# Designing a nanobody against TusC

The target is the sulfurtransferase complex subunit TusC from Gammaproteobacteria.

Target sequence: MKTLTFLARSAPYGSSKAKALLDMVLSAAVFEQKIQYIFLDDGVYQLLAGQDPSSLAAKNVSAALPALELYGVDQVFLDLASLQARGLSTDQLLIPVTTCNAADISKMLAASDMVFSL

Starting nanobody, numbered sequentially along the chain: QVQLQESGGGLVQPGGSLRLSCAASGRTFNILLMSWFRQAPGKEREFVATALSSSGSTFYADSVQGRFTVSRDNAKNTVYLQMNSLKPEDTAVYYCAIFIEGEDGTVKNYWGQGTQVTVSS

The predicted pose of the binder on its target:
């Protein structure tokens, strides 16, 4: 069993990166890997409730994120500094997360077998 | 291929200062994180400090907060650890780690071989 860490750094709109990373997470969960899913930078926007419905990419991501628990993905982290820099708070989020900081991220990356970032 | 060259370790008296350097060479585009870890004899490797490239944010272990400062020189792909007010408890091998995002979305981590810091009277 490998520890796989996924860094969600892209906004859910304007590209397919957010959805592509989510698909990788769900695929890895099917193969019973230990998953750490970390949202930072613009990736924090993927977690917002009530996203703009005019963006199909954002709608697809927001619709799929609540399913993480069903796939056994329960290690979901959010960089608090990224959230605060954007004027956001944890009560705006679609799913529960564990807040973290750059030290936590560094430690998780150092302990991971593989790391992906989109 | 990426190579890390650590330097700046040595023997210093309590209360003294050292500056560690970690120079990255090779394909070092898109560095995500540059971090320092340390390992004392008989102990597990522990986090010391990190700098996140996207925001420039720095974070420190509680045991070094206020005494150590991490910085980087992007032109030289070098990260520094300024260590002030050193204590015998800071004695360890210090390792530099960098995490680089590739074009395919994988992140690779690279570790230096370590530099010894000894704080002793």

All structures and binding outcomes here are computed rather than measured.

## CDR1 and CDR2 along the target's helix

The L33E mutant is predicted to be a far worse binder than the baseline, our starting design. The binder's Leu33, in CDR1, rests against the target's helical residues Ile105, Ser106 and Leu109. Glu hydrogen-bonds to Ser106 but gives up both hydrophobic partners, and a charge is probably a poor fit beside them.

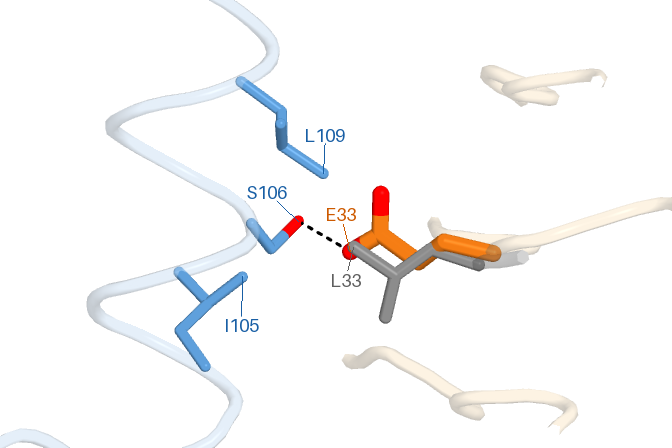
L33E beside target Ile105, Ser106 and Leu109, with the old side chain gray, the new one orange and the target's residues blue. Only one of the repeated predictions is pictured each time, with dashes for its possible hydrogen bonds; the text counts only contacts that most of the models share.

All told, the F59M/N109Y mutant binds much more weakly in the prediction. In CDR2, Met59 keeps Phe59's contacts with target Asn101, Ala102 and Ala103. In CDR3, Asn109 has no consistent partner, and Tyr only grazes target Leu109, Ala110 and Ser112. The binder's Leu33 also loses target Ile105. We can't blame either mutation alone.

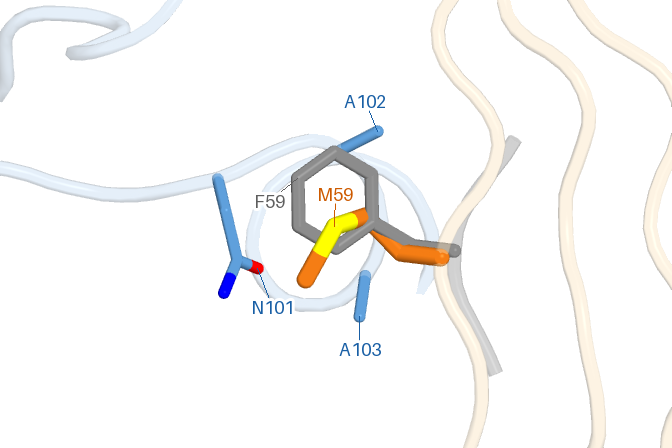
F59M with target Asn101, Ala102 and Ala103.

L32D seems to cut predicted affinity sharply. The binder's Leu32, in CDR1, lies against target Arg9, so an acid might look like a natural partner. However, the mutant can't be placed reliably on the target, leaving no contacts to explain the drop.

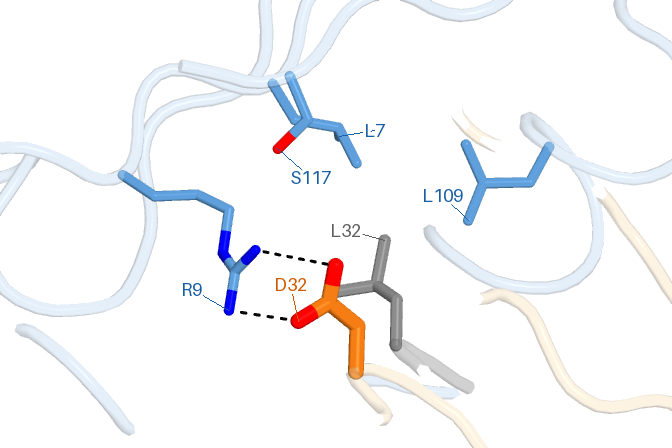
L32D with target Leu7, Arg9, Leu109 and Ser117.

After F59Y, modelled binding is essentially unchanged. Tyr covers target Asn101, Ala102 and Ala103 just as Phe does. The shared ring presumably does the work, with no evident gain from the hydroxyl, so Phe59 stays.

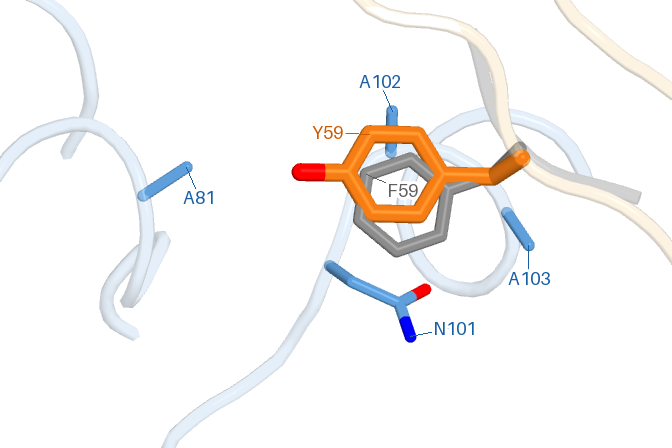
F59Y with target Ala81, Asn101, Ala102 and Ala103.

With S35D, predicted binding worsens. The binder's Ser35, in CDR1, hydrogen-bonds to target Ser106, and Asp does too, so the contacts don't explain the difference. One possibility is that a carboxylate costs more to strip of water without earning anything extra.

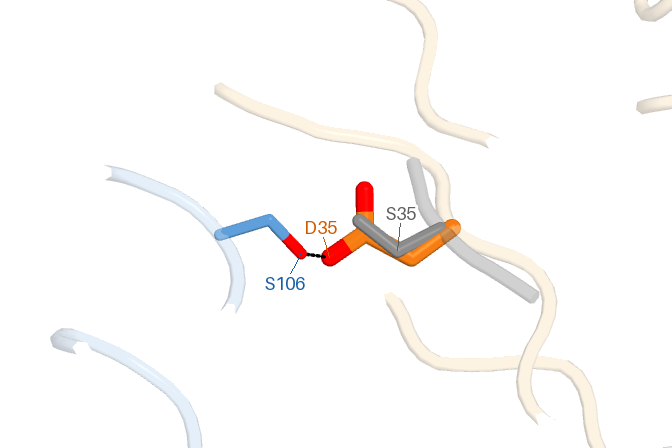
S35D with target Ser106.

T50N comes out as strongly affinity-reducing in the calculation. The binder's Thr50, in CDR2, sits against target Ala102 and Ser106, while the Asn mutant has no dependable bound structure. Replacing Thr's compact, branched shape with a more polar amide may spoil a close fit.

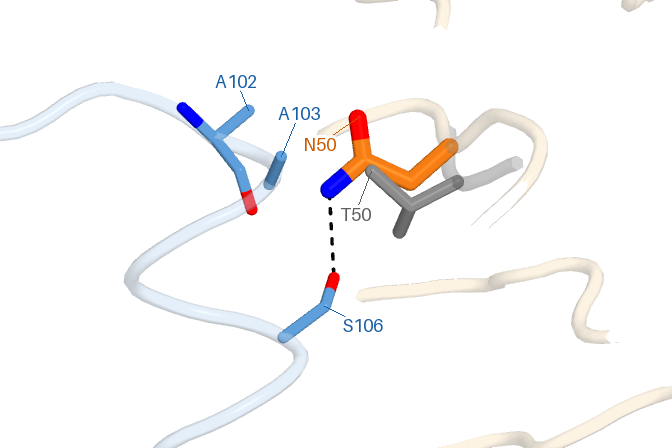
T50N with target Ala102, Ala103 and Ser106.

The L33H mutant is expected to bind far worse than the baseline. It swaps the Leu that meets target Ile105, Ser106 and Leu109 for a small polar ring, and the model no longer settles on a binding position. His may be too polar for this patch. The starting design remains the baseline.

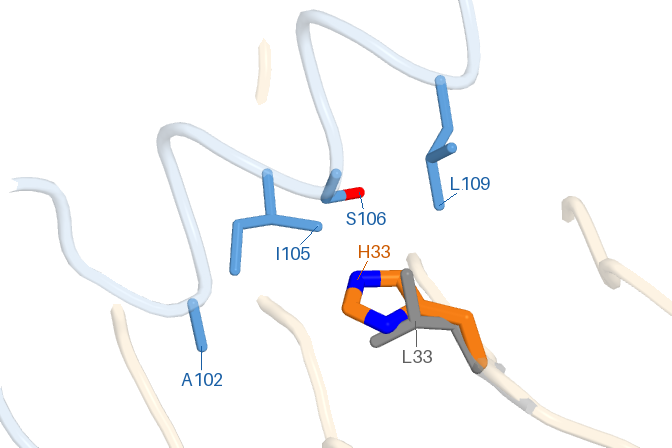
L33H with target Ala102, Ile105, Ser106 and Leu109.

## CDR2 and the region around target Asp41

Taken together, L52R and S57R give a mutant predicted to bind more strongly. The binder's Leu52 only brushes target Leu40 and Ala102, whereas Arg52 forms salt bridges with Asp41 and Asp79 and rests on Ala102. Ser57 has no regular partner, and Arg57 just reaches target Ala81.

Elsewhere, the binder's Asn109 gains a hydrogen bond to the backbone of target Leu109. Binder Leu32 loosens from target Arg9, Leu33 leaves Leu109, and Ser54 loses its hydrogen bond to Asp41. Pairing a long, positive side chain with neighboring acids is the likeliest source of the gain, though neither mutation is tested alone. Both go into the new baseline.

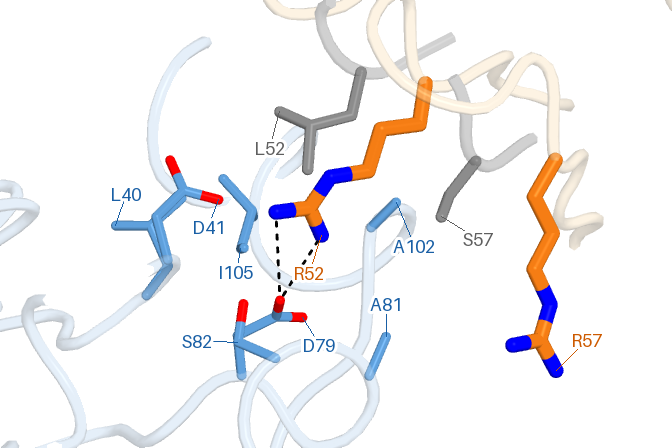
L52R and S57R with target Leu40, Asp41, Asp79, Ala81 and Ala102.

L33I combined with F99S appears to diminish computed affinity greatly. In the baseline, the binder's Leu33 contacts target Ile105 and Ser106, and Phe99 in CDR3 covers Leu109 and Ala110. Ile moves the branch point toward the backbone, and Ser removes a large hydrophobic ring. Either could matter, and the mutant yields no trustworthy complex to inspect.

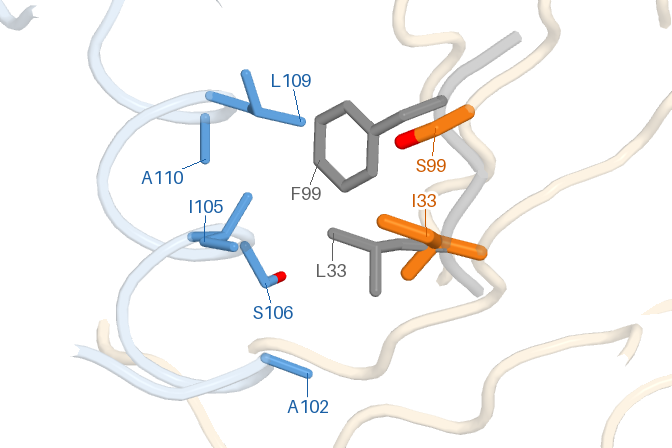
L33I and F99S laid onto the earlier design's pose, with target Ile105, Ser106, Leu109 and Ala110.

Predicted binding after R52K plus V107W is much reduced, and the docking becomes uncertain. Lys keeps the charge but lacks the broad guanidinium group that Arg52 offers target Asp41 and Asp79. The binder's Val107, in CDR3, both touches target Val115 and makes a backbone hydrogen bond to it, an arrangement that bulky Trp could disturb. The two effects can't be separated.

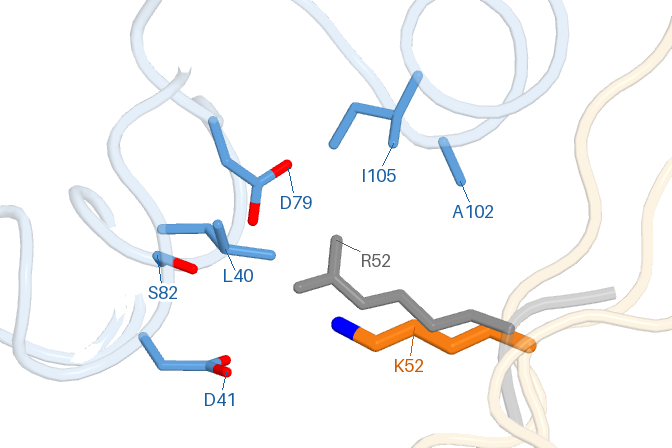
R52K laid onto the earlier design's pose, with target Asp41, Asp79 and Ala102.

## The CDR1 contacts and the aromatics beside the helix

With L32H, modelled binding worsens considerably. The binder's Leu32 now makes only glancing contact with target Leu7 and Arg9, while His lies against Arg9 and hydrogen-bonds to it, so the contacts don't account for the result. Since Asp also fares badly here, Leu's nonpolar character may matter, perhaps for the shape of CDR1.

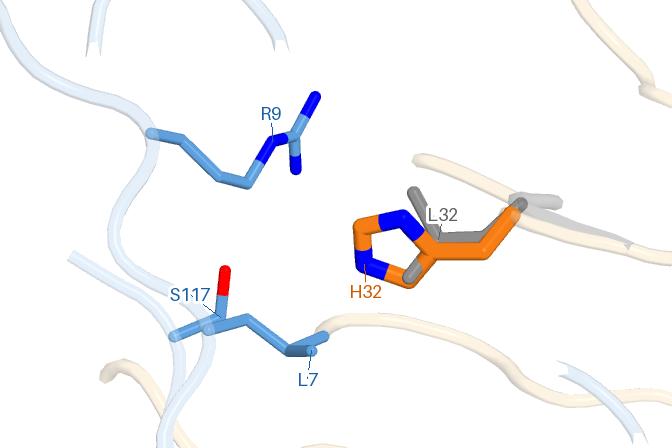
L32H with target Leu7, Arg9 and Ser117.

L33Y is roughly affinity-neutral in the prediction. Tyr keeps Leu's contact with target Ile105, drops Ser106 and reaches Ala102 and Leu109. The binder's Arg57 also settles onto target Ala81, but Arg52 loses its salt bridge to Asp79 and approaches the like-charged Arg9. The broader hydrophobic coverage and poorer electrostatics may cancel out. Leu33 stays.

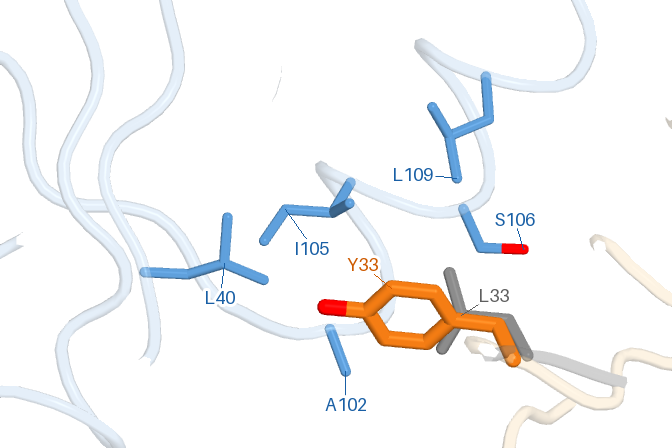
L33Y with target Ala102, Ile105, Ser106 and Leu109.

The F59W/F99Y mutant is a far worse binder than the baseline, according to the model. Trp59 retains target Asn101 and Ala102 but loses Ala103, and Tyr99 retains Leu109 but loses Ala110. Both side chains grow yet cover less of the helix, which suggests a poorer fit, although we can't tell which change costs more.

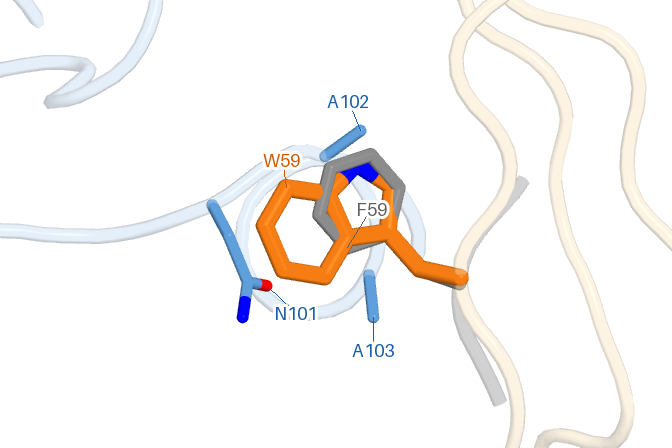
F59W with target Asn101, Ala102 and Ala103.

Overall, the L33V mutant is predicted to bind much more weakly, with no convincing placement on the target. Val is hydrophobic but shorter than the Leu that meets target Ile105 and Ser106. Given that Tyr is tolerated and Glu and His are not, this position seems to need both reach and a substantial nonpolar surface.

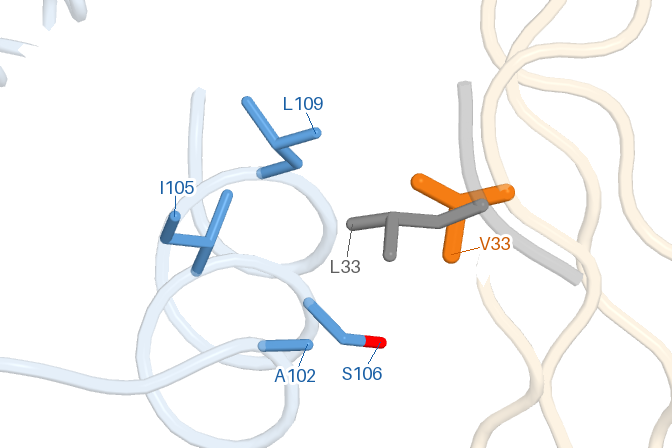
L33V laid onto the earlier design's pose, with target Ala102, Ile105, Ser106 and Leu109.

## Target Arg9 and the start of the helix

E101D seems to enhance predicted affinity. The binder's Glu101, in CDR3, forms a salt bridge with target Arg9 and touches Ser117. Asp keeps the salt bridge and lets go of Ser117, so no new contact explains the gain. The shorter side chain may give up less flexibility in making the same charge pair. Asp101 joins the baseline.

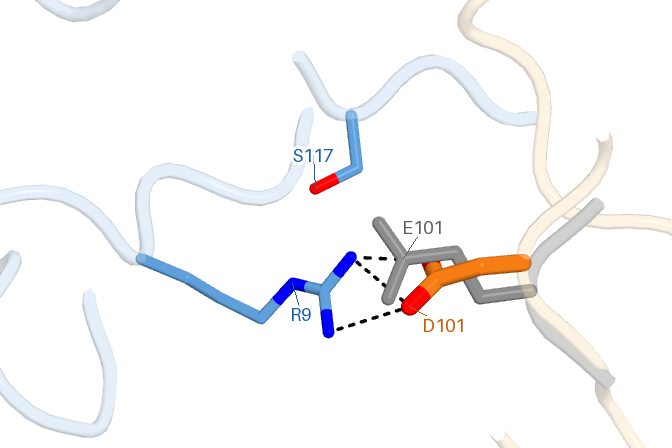
E101D with target Arg9 and Ser117.

After T50L, computed binding falls steeply. Leu contacts target Ala102 as Thr does in this baseline, but the binder's Phe59 loses target Ala103. The larger side chain may crowd its neighbor off the helix. With Asn also faring badly, size and shape probably matter more here than polarity.

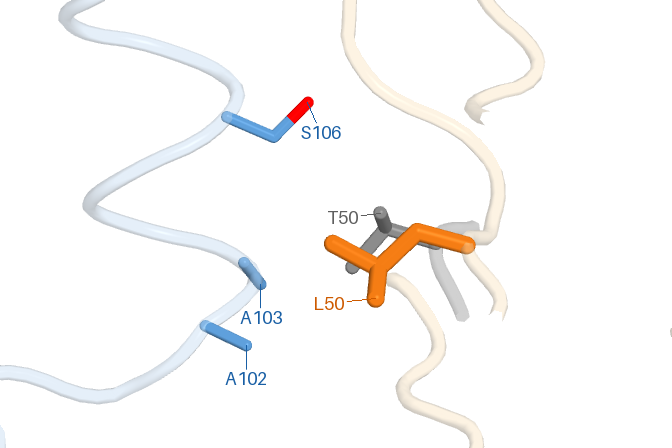
T50L with target Ala102, Ala103 and Ser106.

For D101S, the prediction is that binding worsens. The salt bridge from the binder's Asp101 to target Arg9 becomes a hydrogen bond from neutral Ser, and binder Thr50 picks up target Ala103. That extra contact apparently doesn't make up for the lost charge pairing, so Asp101 stays.

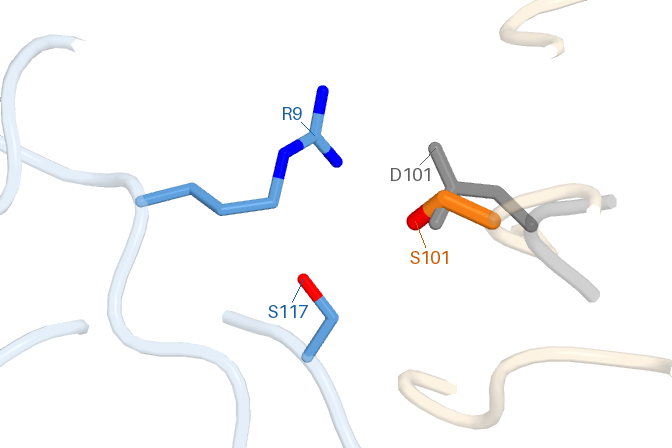
D101S with target Arg9 and Ser117.

## The whole interface

The best design carries L52R, S57R and E101D. It is predicted to bind far better than the starting nanobody, and its interface is modelled with confidence.

Final sequence: QVQLQESGGGLVQPGGSLRLSCAASGRTFNILLMSWFRQAPGKEREFVATARSSSGRTFYADSVQGRFTVSRDNAKNTVYLQMNSLKPEDTAVYYCAIFIDGEDGTVKNYWGQGTQVTVSS

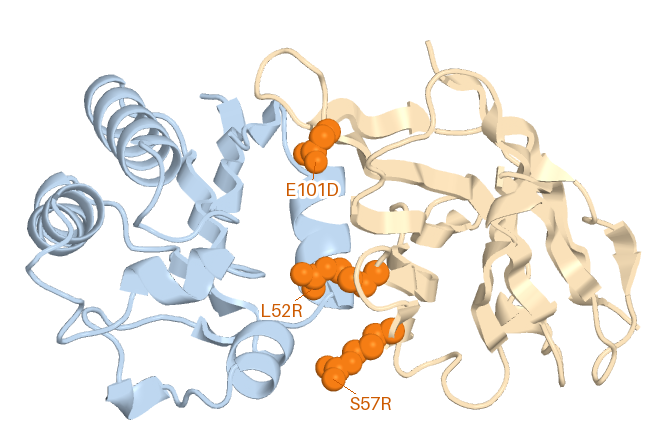
The final complex, with the target pale blue, the binder pale orange and the side chains that differ from the start as orange spheres.

Along the target's helix, the predictions favor close-fitting, mostly nonpolar side chains: Leu or Tyr at binder position 33, Phe or Tyr at 59, and compact Thr at 50, with neutral Ser35 hydrogen-bonding to target Ser106. The binder's Phe99 covers target Leu109 and Ala110, though it is never mutated alone.

Other contacts persist without an isolated test. In the binder's framework, Phe37 and Trp111 meet target Ala110, and Phe47 meets Ala103, Ser106 and Lys107. In CDR3, Gly105 and Val107 make backbone hydrogen bonds with target Ser117 and Val115, respectively, while Thr106 rests on Phe116.

Away from the helix, the predictions favor complementary charges: binder Arg52, introduced together with Arg57, facing target Asp41 and Asp79, and an acid at binder position 101, preferably Asp, facing target Arg9. They disfavor Asp or His at binder position 32, Glu, His or Val at 33, Asp at 35, Asn or Leu at 50, and Ser at 101. In these models, a new hydrogen bond does not justify giving up a hydrophobic fit or a salt bridge.